# Shaping a minibinder against rubrerythrin

The target is rubrerythrin from Bacillales: MYSINQEEMKQFLADLQHAINGEYSAVECYGKMAGLASNQKEQEQILEIRQDEKKHLQQFMQIYAALTGKQYQPKITEECPANYRLALLAAFEDEQNTTDFYHELADRAPQAQIRKLFRRAAADEQHHAVWFLSYLTIR

The starting minibinder: DFPLAGMSPEERAAFWSIFFDELDELEEEGGDDFDFLSFAFDPDGEFTPSYRKFVDKAFQKYLKRAKKAQ

Backbone model:
Amino acid sequence: MYSINQEEMKQFLADLQHAINGEYSAVECYGKMAGLASNQKEQEQILEIRQDEKKHLQQFMQIYAALTGKQYQPKITEECPANYRLALLAAFEDEQNTTDFYHELADRAPQAQIRKLFRRAAADEQHHAVWFLSYLTIR
Amino acid sequence: DFPLAGMSPEERAAFWSIFFDELDELEEEGGDDFDFLSFAFDPDGEFTPSYRKFVDKAFQKYLKRAKKAQ
């Protein structure tokens, strides 16, 4: 019989709350960034990235509710710069850090489907980082 | 409704160990078509009847084991 460590589960739920707050902050910030985008293609891509963040937010909140029976209340925990190019830089750095974080969550996930979900989310965040980097480097 | 109310962190960990063992078994039975979040939530975002039964089953198993450990 496999016994889950109370400290491991406590830490996983805390990390999940952090992930929820990060996704919530990203949804808010990327909506503002789309409004500042310099052209329509860039704006449309940022909105598609934002849609991925909404999906992650929903999935993570559902995992939390399924494990705890409670609805976590998301909080804004990250700054969204008002300057478009500063916001692009912050988003790029955040997506890189979040990629690593979601792989860590996957490594410690208590169940295979939860692990797969975080692996997929990490891949999405890495793909988003490439888009943001491209906008920083082109012209 | 959800059985975690009033449990210590240690008790919750024991429950979750049973919960994840049962979930792993259910996933094995369902194969590649099993999806945890679709099992747990209906389109309106409410727990499905099947998920409520699953949680109750895991909780009853936890209670049985906790009683034997005394």

Every structure and every verdict on binding here comes from computation, not measurement.

## The first helix and the aromatic loops

Round 1 makes Asp21→Asn and Leu23→Pro in the binder's first helix. Asp21 grazes the target's Met1 and Tyr2, while Leu23 rests on its Gln111. This binder should bind far less avidly than the starting design, which remains the current lead. Asn21 hydrogen-bonds to the target's Ile4 backbone and Pro23 meets its Met1, but the pose shifts, taking binder Phe2 and Phe19 off target Leu67. Proline lacks a backbone NH and may distort the helix.

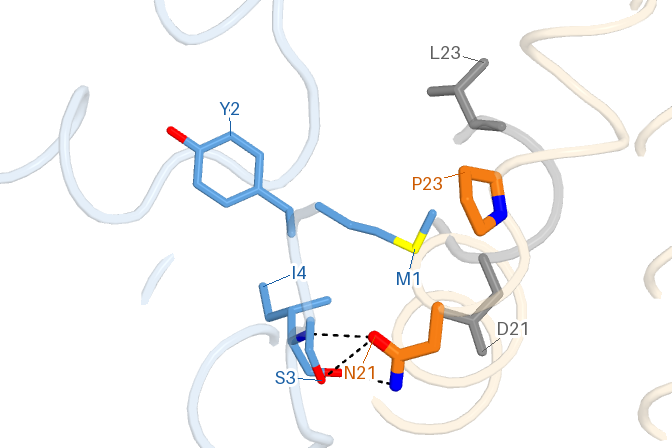
Asp21→Asn and Leu23→Pro near target Met1 to Ile4, with the old binder overlaid on the new pose (old side chains gray, new orange, target blue). Throughout, dashed lines are the polar contacts of just the one model drawn; some don't hold up in repeat predictions, and the text doesn't count them.

Round 2 pairs Asp21→Leu with Tyr51→Leu in the third helix, where the tyrosine touches target Ala66 and hydrogen-bonds to its backbone. If tested, the pair should come out far behind the current lead. No reliable pose emerges. Leucine cannot make tyrosine's hydrogen bond, which may contribute.

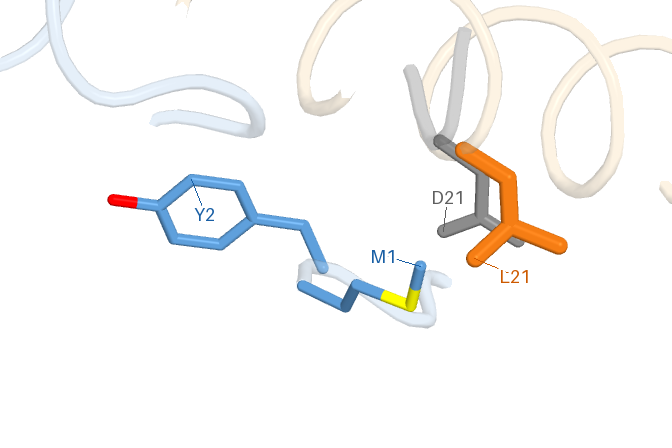
Asp21→Leu near target Met1 and Tyr2.

Round 3 makes two loop replacements, Phe34→Asn and Phe47→Ile. Phe34 lies against target Gln113, bonding to it through the binder's backbone, and Phe47 covers target Ala65 and Ala66. The result is predicted to be a much looser binder. Its placement is uncertain, perhaps because smaller side chains cannot cover what the rings do.

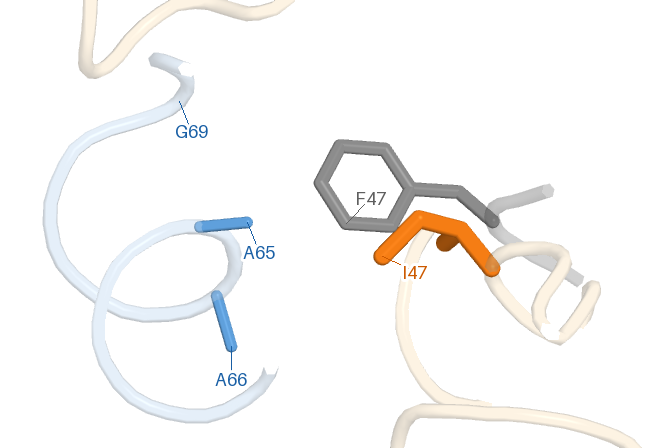
Phe47→Ile near target Ala65, Ala66 and Gly69.

Round 4 tries Phe2→Leu and Pro9→Gln. In the opening loop, Phe2 spans target Leu67, Thr68 and Gly69; in the first helix, Pro9 touches target Gln6. The replacements are expected to leave a much weaker binder. Gln9 adds contact with target Lys10, but Leu2 keeps only Gly69, suggesting that the ring's breadth matters.

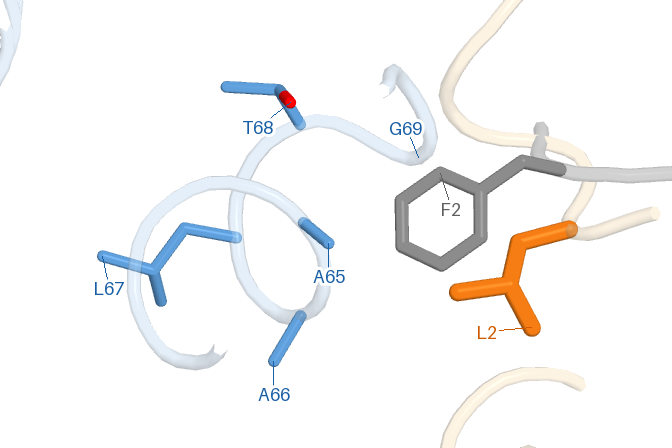
Phe2→Leu beside target Ala65 to Gly69.

## Along the first helix

Round 5 makes Ala13→Leu and Glu27→Thr. Ala13 touches target Asn5 and Gln6, while Glu27 hydrogen-bonds to target Gln111 and leans on Gln113. This binder should bind more avidly, and it becomes the current lead. Leu13 also reaches target Ile4, and Thr27 keeps the Gln111 bond while leaving Gln113. Binder Ser17 and Phe20 lose their contacts with that isoleucine. Leucine may bury more nonpolar surface, though either replacement could explain the gain.

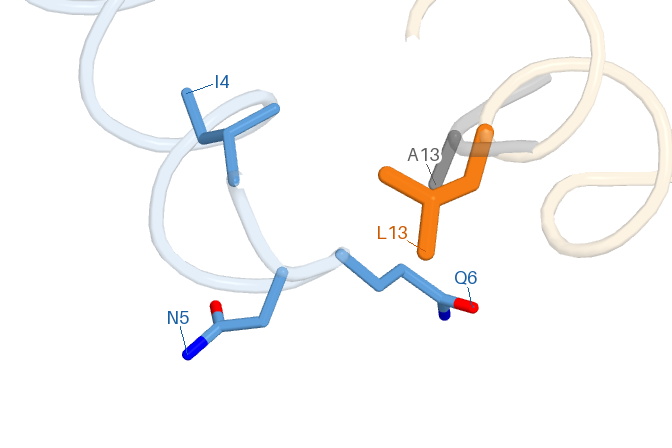
Ala13→Leu near target Ile4, Asn5 and Gln6.

Round 6 combines Pro3→Ser, at a loop position without lasting target contact, and Trp16→Tyr, where the indole rests on target Met9. If tested, this variant should fall far behind the current lead. Tyr16 keeps Met9, touches target Leu67 and hydrogen-bonds to its backbone, but binder Phe2 loses Leu67. A floppier loop or the smaller ring could be responsible.

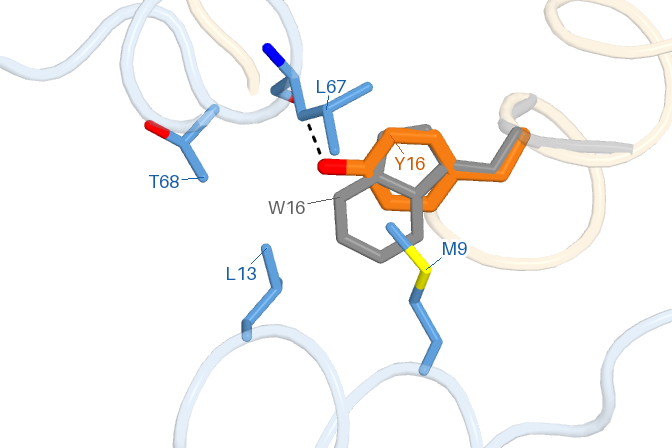
Trp16→Tyr among target Met9, Leu13, Leu67 and Thr68.

Round 7 evaluates Gly30→Leu in the first helix and Val55→Arg in the third. Neither original residue consistently touches the target. The predicted result is a far looser binder, with no dependable pose. Contacts do not explain this; the binder's own fold may suffer.

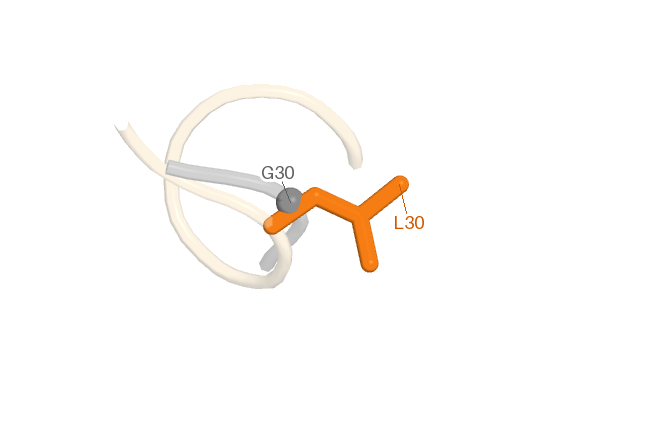
Gly30→Leu, with no target residue near enough to draw.

Round 8 returns to Trp16→Tyr beside target Met9, now with Thr27→Val, where threonine hydrogen-bonds to target Gln111. These should leave a weaker binder. Tyr16 again adds its Leu67 contacts, while Val27, lacking a hydroxyl, trades the Gln111 bond for contact with target Gln113. Both Tyr16 variants lose ground, which hints at a preference for tryptophan without isolating it.

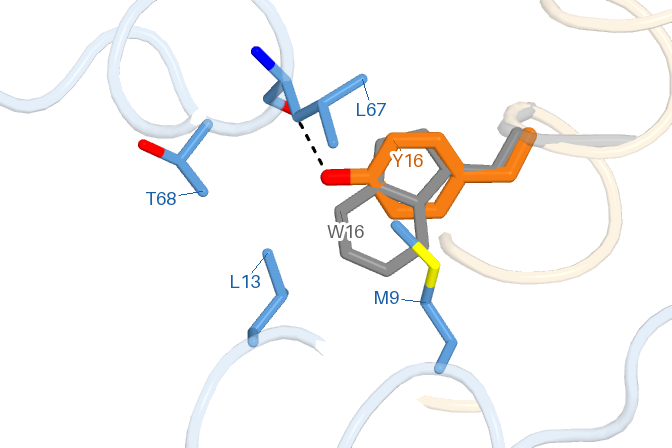
Trp16→Tyr near target Met9, Leu13, Leu67 and Thr68.

## The target helix around Gln62

Round 9 makes Asp24→His and Phe41→Ala. In the first helix, Asp24 hydrogen-bonds to target Gln111; from a loop, Phe41 covers target Gln62, Ala65 and Ala66. This binder should bind far less avidly than the current lead. It cannot be placed with confidence, plausibly because a polar partner changes and a broad packing surface disappears together.

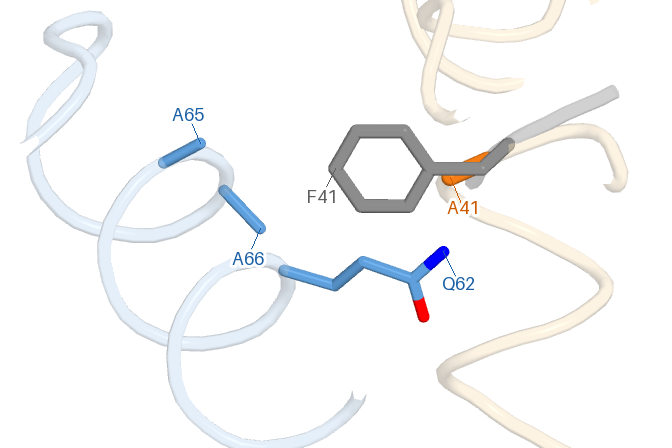
Phe41→Ala beside target Gln62, Ala65 and Ala66.

Round 10 tries Phe41→Trp with Asp35→Pro, at a loop position that only brushes target Gln113. In a test, the pair should trail the current lead badly. Trp41 hydrogen-bonds to the target's Gln62 backbone but leaves Ala66, and binder Asp24 and Thr27 lose their bonds to target Gln111. The bulkier ring or the stiffer loop may unsettle distant contacts.

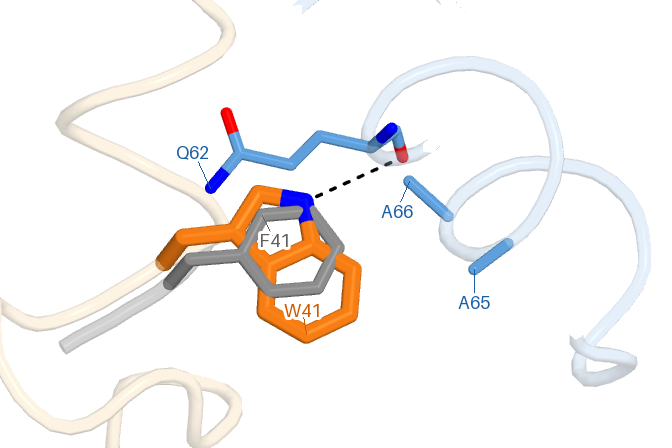
Phe41→Trp beside target Gln62, Ala65 and Ala66.

Round 11 evaluates Leu37→Arg and Ala40→Ser in the second helix. Leu37 nestles among target Gln59, Gln62, Ile63 and Leu117, and Ala40 skims target Ala66. Binding is predicted to be much looser, and no trustworthy pose appears. Arginine's charge probably suits the nonpolar Ile63 and Leu117 poorly, although the serine may share the blame.

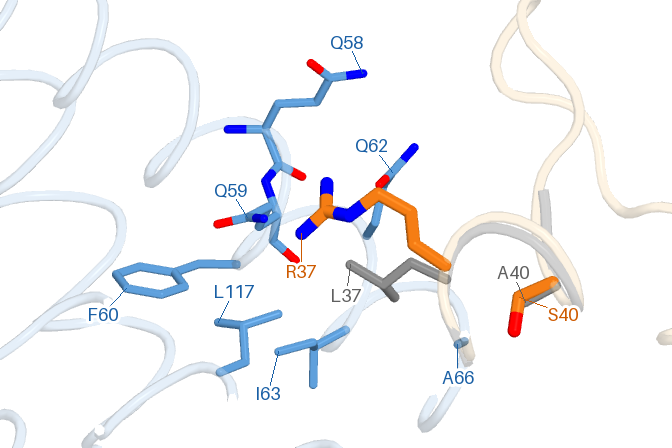
Leu37→Arg and Ala40→Ser overlaid on the earlier pose, near target Gln59, Gln62, Ile63, Ala66 and Leu117.

## Around the target's Thr68 and amino terminus

Round 12 makes Leu4→Ile and Ala5→Asp in the binder's opening loop. Leu4 touches target Thr68, while Ala5 has no regular partner. The pair should leave a stronger binder, and it is carried forward into the current lead. Ile4 keeps Thr68, and Asp5 just reaches target Thr68 and Lys70. Attraction to the lysine or a steadier loop might help, but the contacts change too little to say.

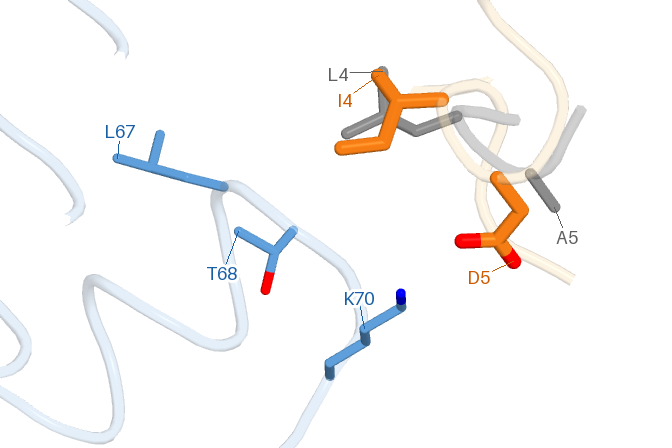
Leu4→Ile and Ala5→Asp near target Leu67, Thr68 and Lys70.

Round 13 combines Pro9→Asp, where proline meets target Gln6, with Val55→Arg, outside the contact surface. This binder should bind far less avidly than the current lead. Asp9 forms a salt bridge with target Lys10, yet binder Ile4 loses target Thr68 and binder Phe36 loses target Ile114. The bridge may not repay those losses, or Arg55 may do indirect harm.

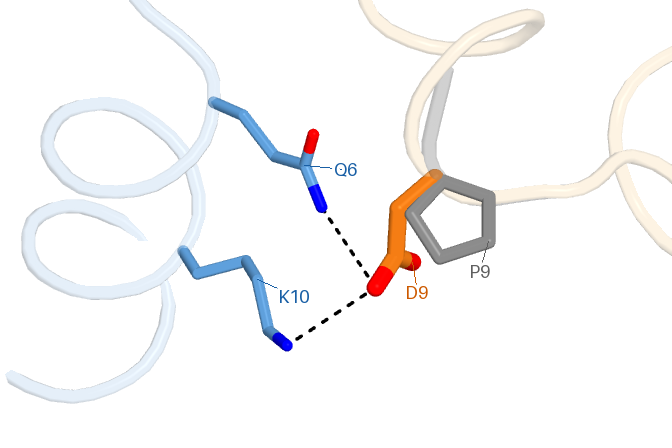
Pro9→Asp near target Gln6 and Lys10.

Round 14 makes Phe19→Tyr in the first helix, against target Leu67, and Phe41→Leu, over target Gln62, Ala65 and Ala66. If tested, it should come out behind the current lead. Tyr19 keeps Leu67, but Leu41 retains only Gln62, and binder Asp24 loses its bond to target Gln111. Alanine, tryptophan and leucine at position 41 all appear in losing pairs, suggesting that phenylalanine's shape fits best.

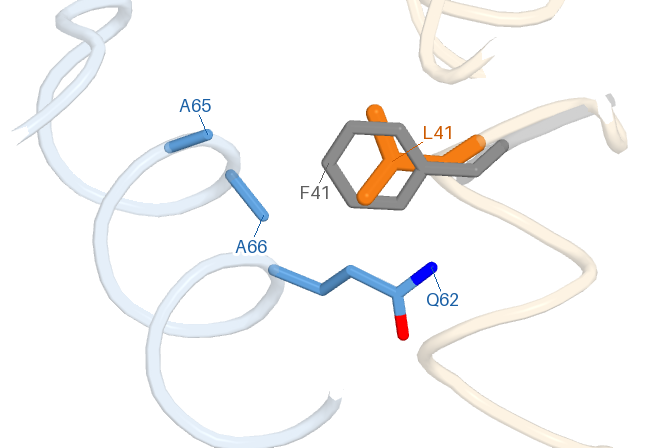
Phe41→Leu beside target Gln62, Ala65 and Ala66.

Round 15 evaluates Ser17→Gln in the first helix with Val55→Arg. Neither position steadily engages the target in the current lead. The computed result is a far looser binder. Gln17 hydrogen-bonds to the target's Tyr2 and Ile4 backbone, but binder Phe36 loses target Ile114 and binder Phe41 loses target Ala65. Every Arg55 variant fares poorly, so valine may support the binder's fold, though this replacement is never tried alone.

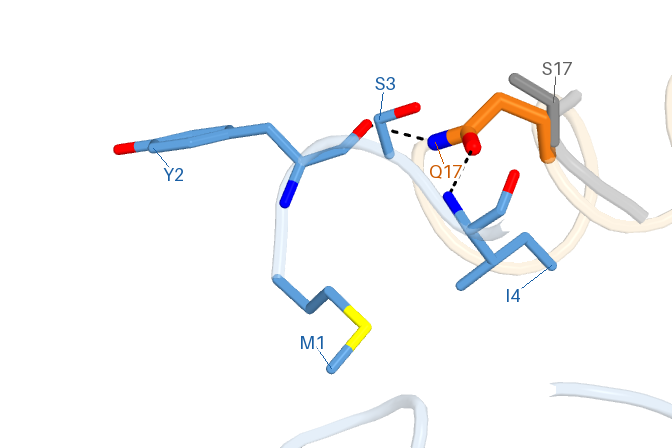
Ser17→Gln near target Met1 to Ile4.

Round 16 pairs Phe2→Glu, where the ring spans target Leu67 to Gly69, with Lys57→Arg, a third-helix position without lasting target contact. These are expected to leave a much weaker binder. Glu2 keeps only Gly69, and binder Phe19, Phe36 and Leu37 lose target Leu67, Ile114 and Ile63, respectively. As with leucine at position 2, losing the ring's coverage is a likely cause.

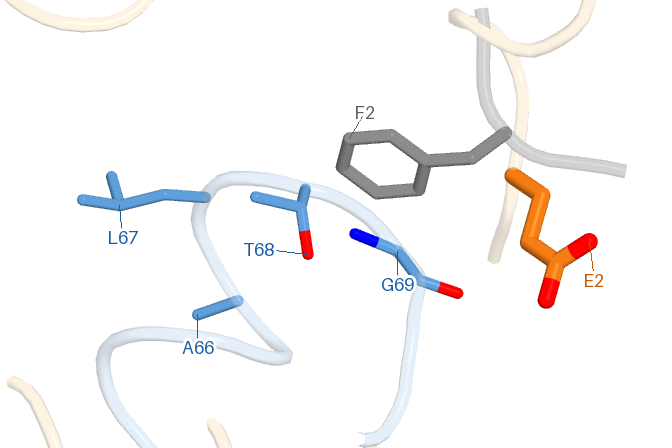
Phe2→Glu beside target Ala66 to Gly69.

## The whole interface

The best design carries Leu4→Ile, Ala5→Asp, Ala13→Leu and Glu27→Thr, and is predicted to bind far better than the starting design.

Its sequence: DFPIDGMSPEERLAFWSIFFDELDELTEEGGDDFDFLSFAFDPDGEFTPSYRKFVDKAFQKYLKRAKKAQ

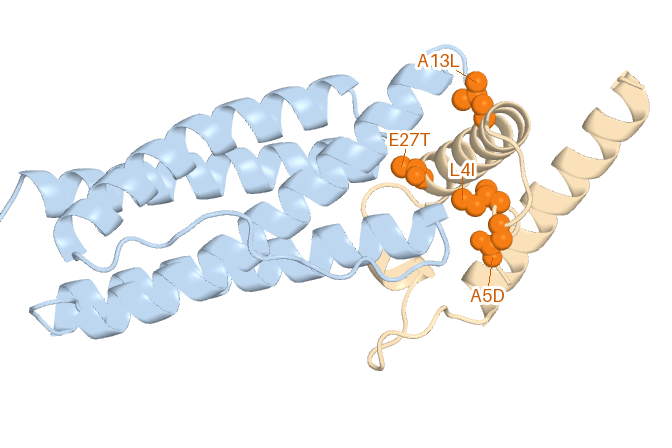
The final complex, with the target pale blue, the binder pale orange and the changed side chains as orange spheres.

The predictions favor aromatic cover over the target's Gln62 to Gly69, supplied by binder Phe2, Phe19, Phe36, Phe41, Phe47 and Tyr51, with nonpolar Leu37 against target Ile63 and Leu117. Binder Trp16 and Phe20 cover target Met9. At the polar edge, binder Asp24 and Thr27 provide hydrogen bonds to target Gln111, while the backbone at Phe34 and Phe36 bonds to target Gln113. The binder's Leu13 with Thr27, and Ile4 with Asp5, are favored as pairs.

Because replacements always come in pairs, preferences at single positions remain inferences. With that caution, the predictions favor keeping the rings at their present size, avoiding proline in the middle of the first helix, and keeping charge out of binder positions 2, 37 and 55. They also favor preserving existing contacts over trading them for a new hydrogen bond or salt bridge.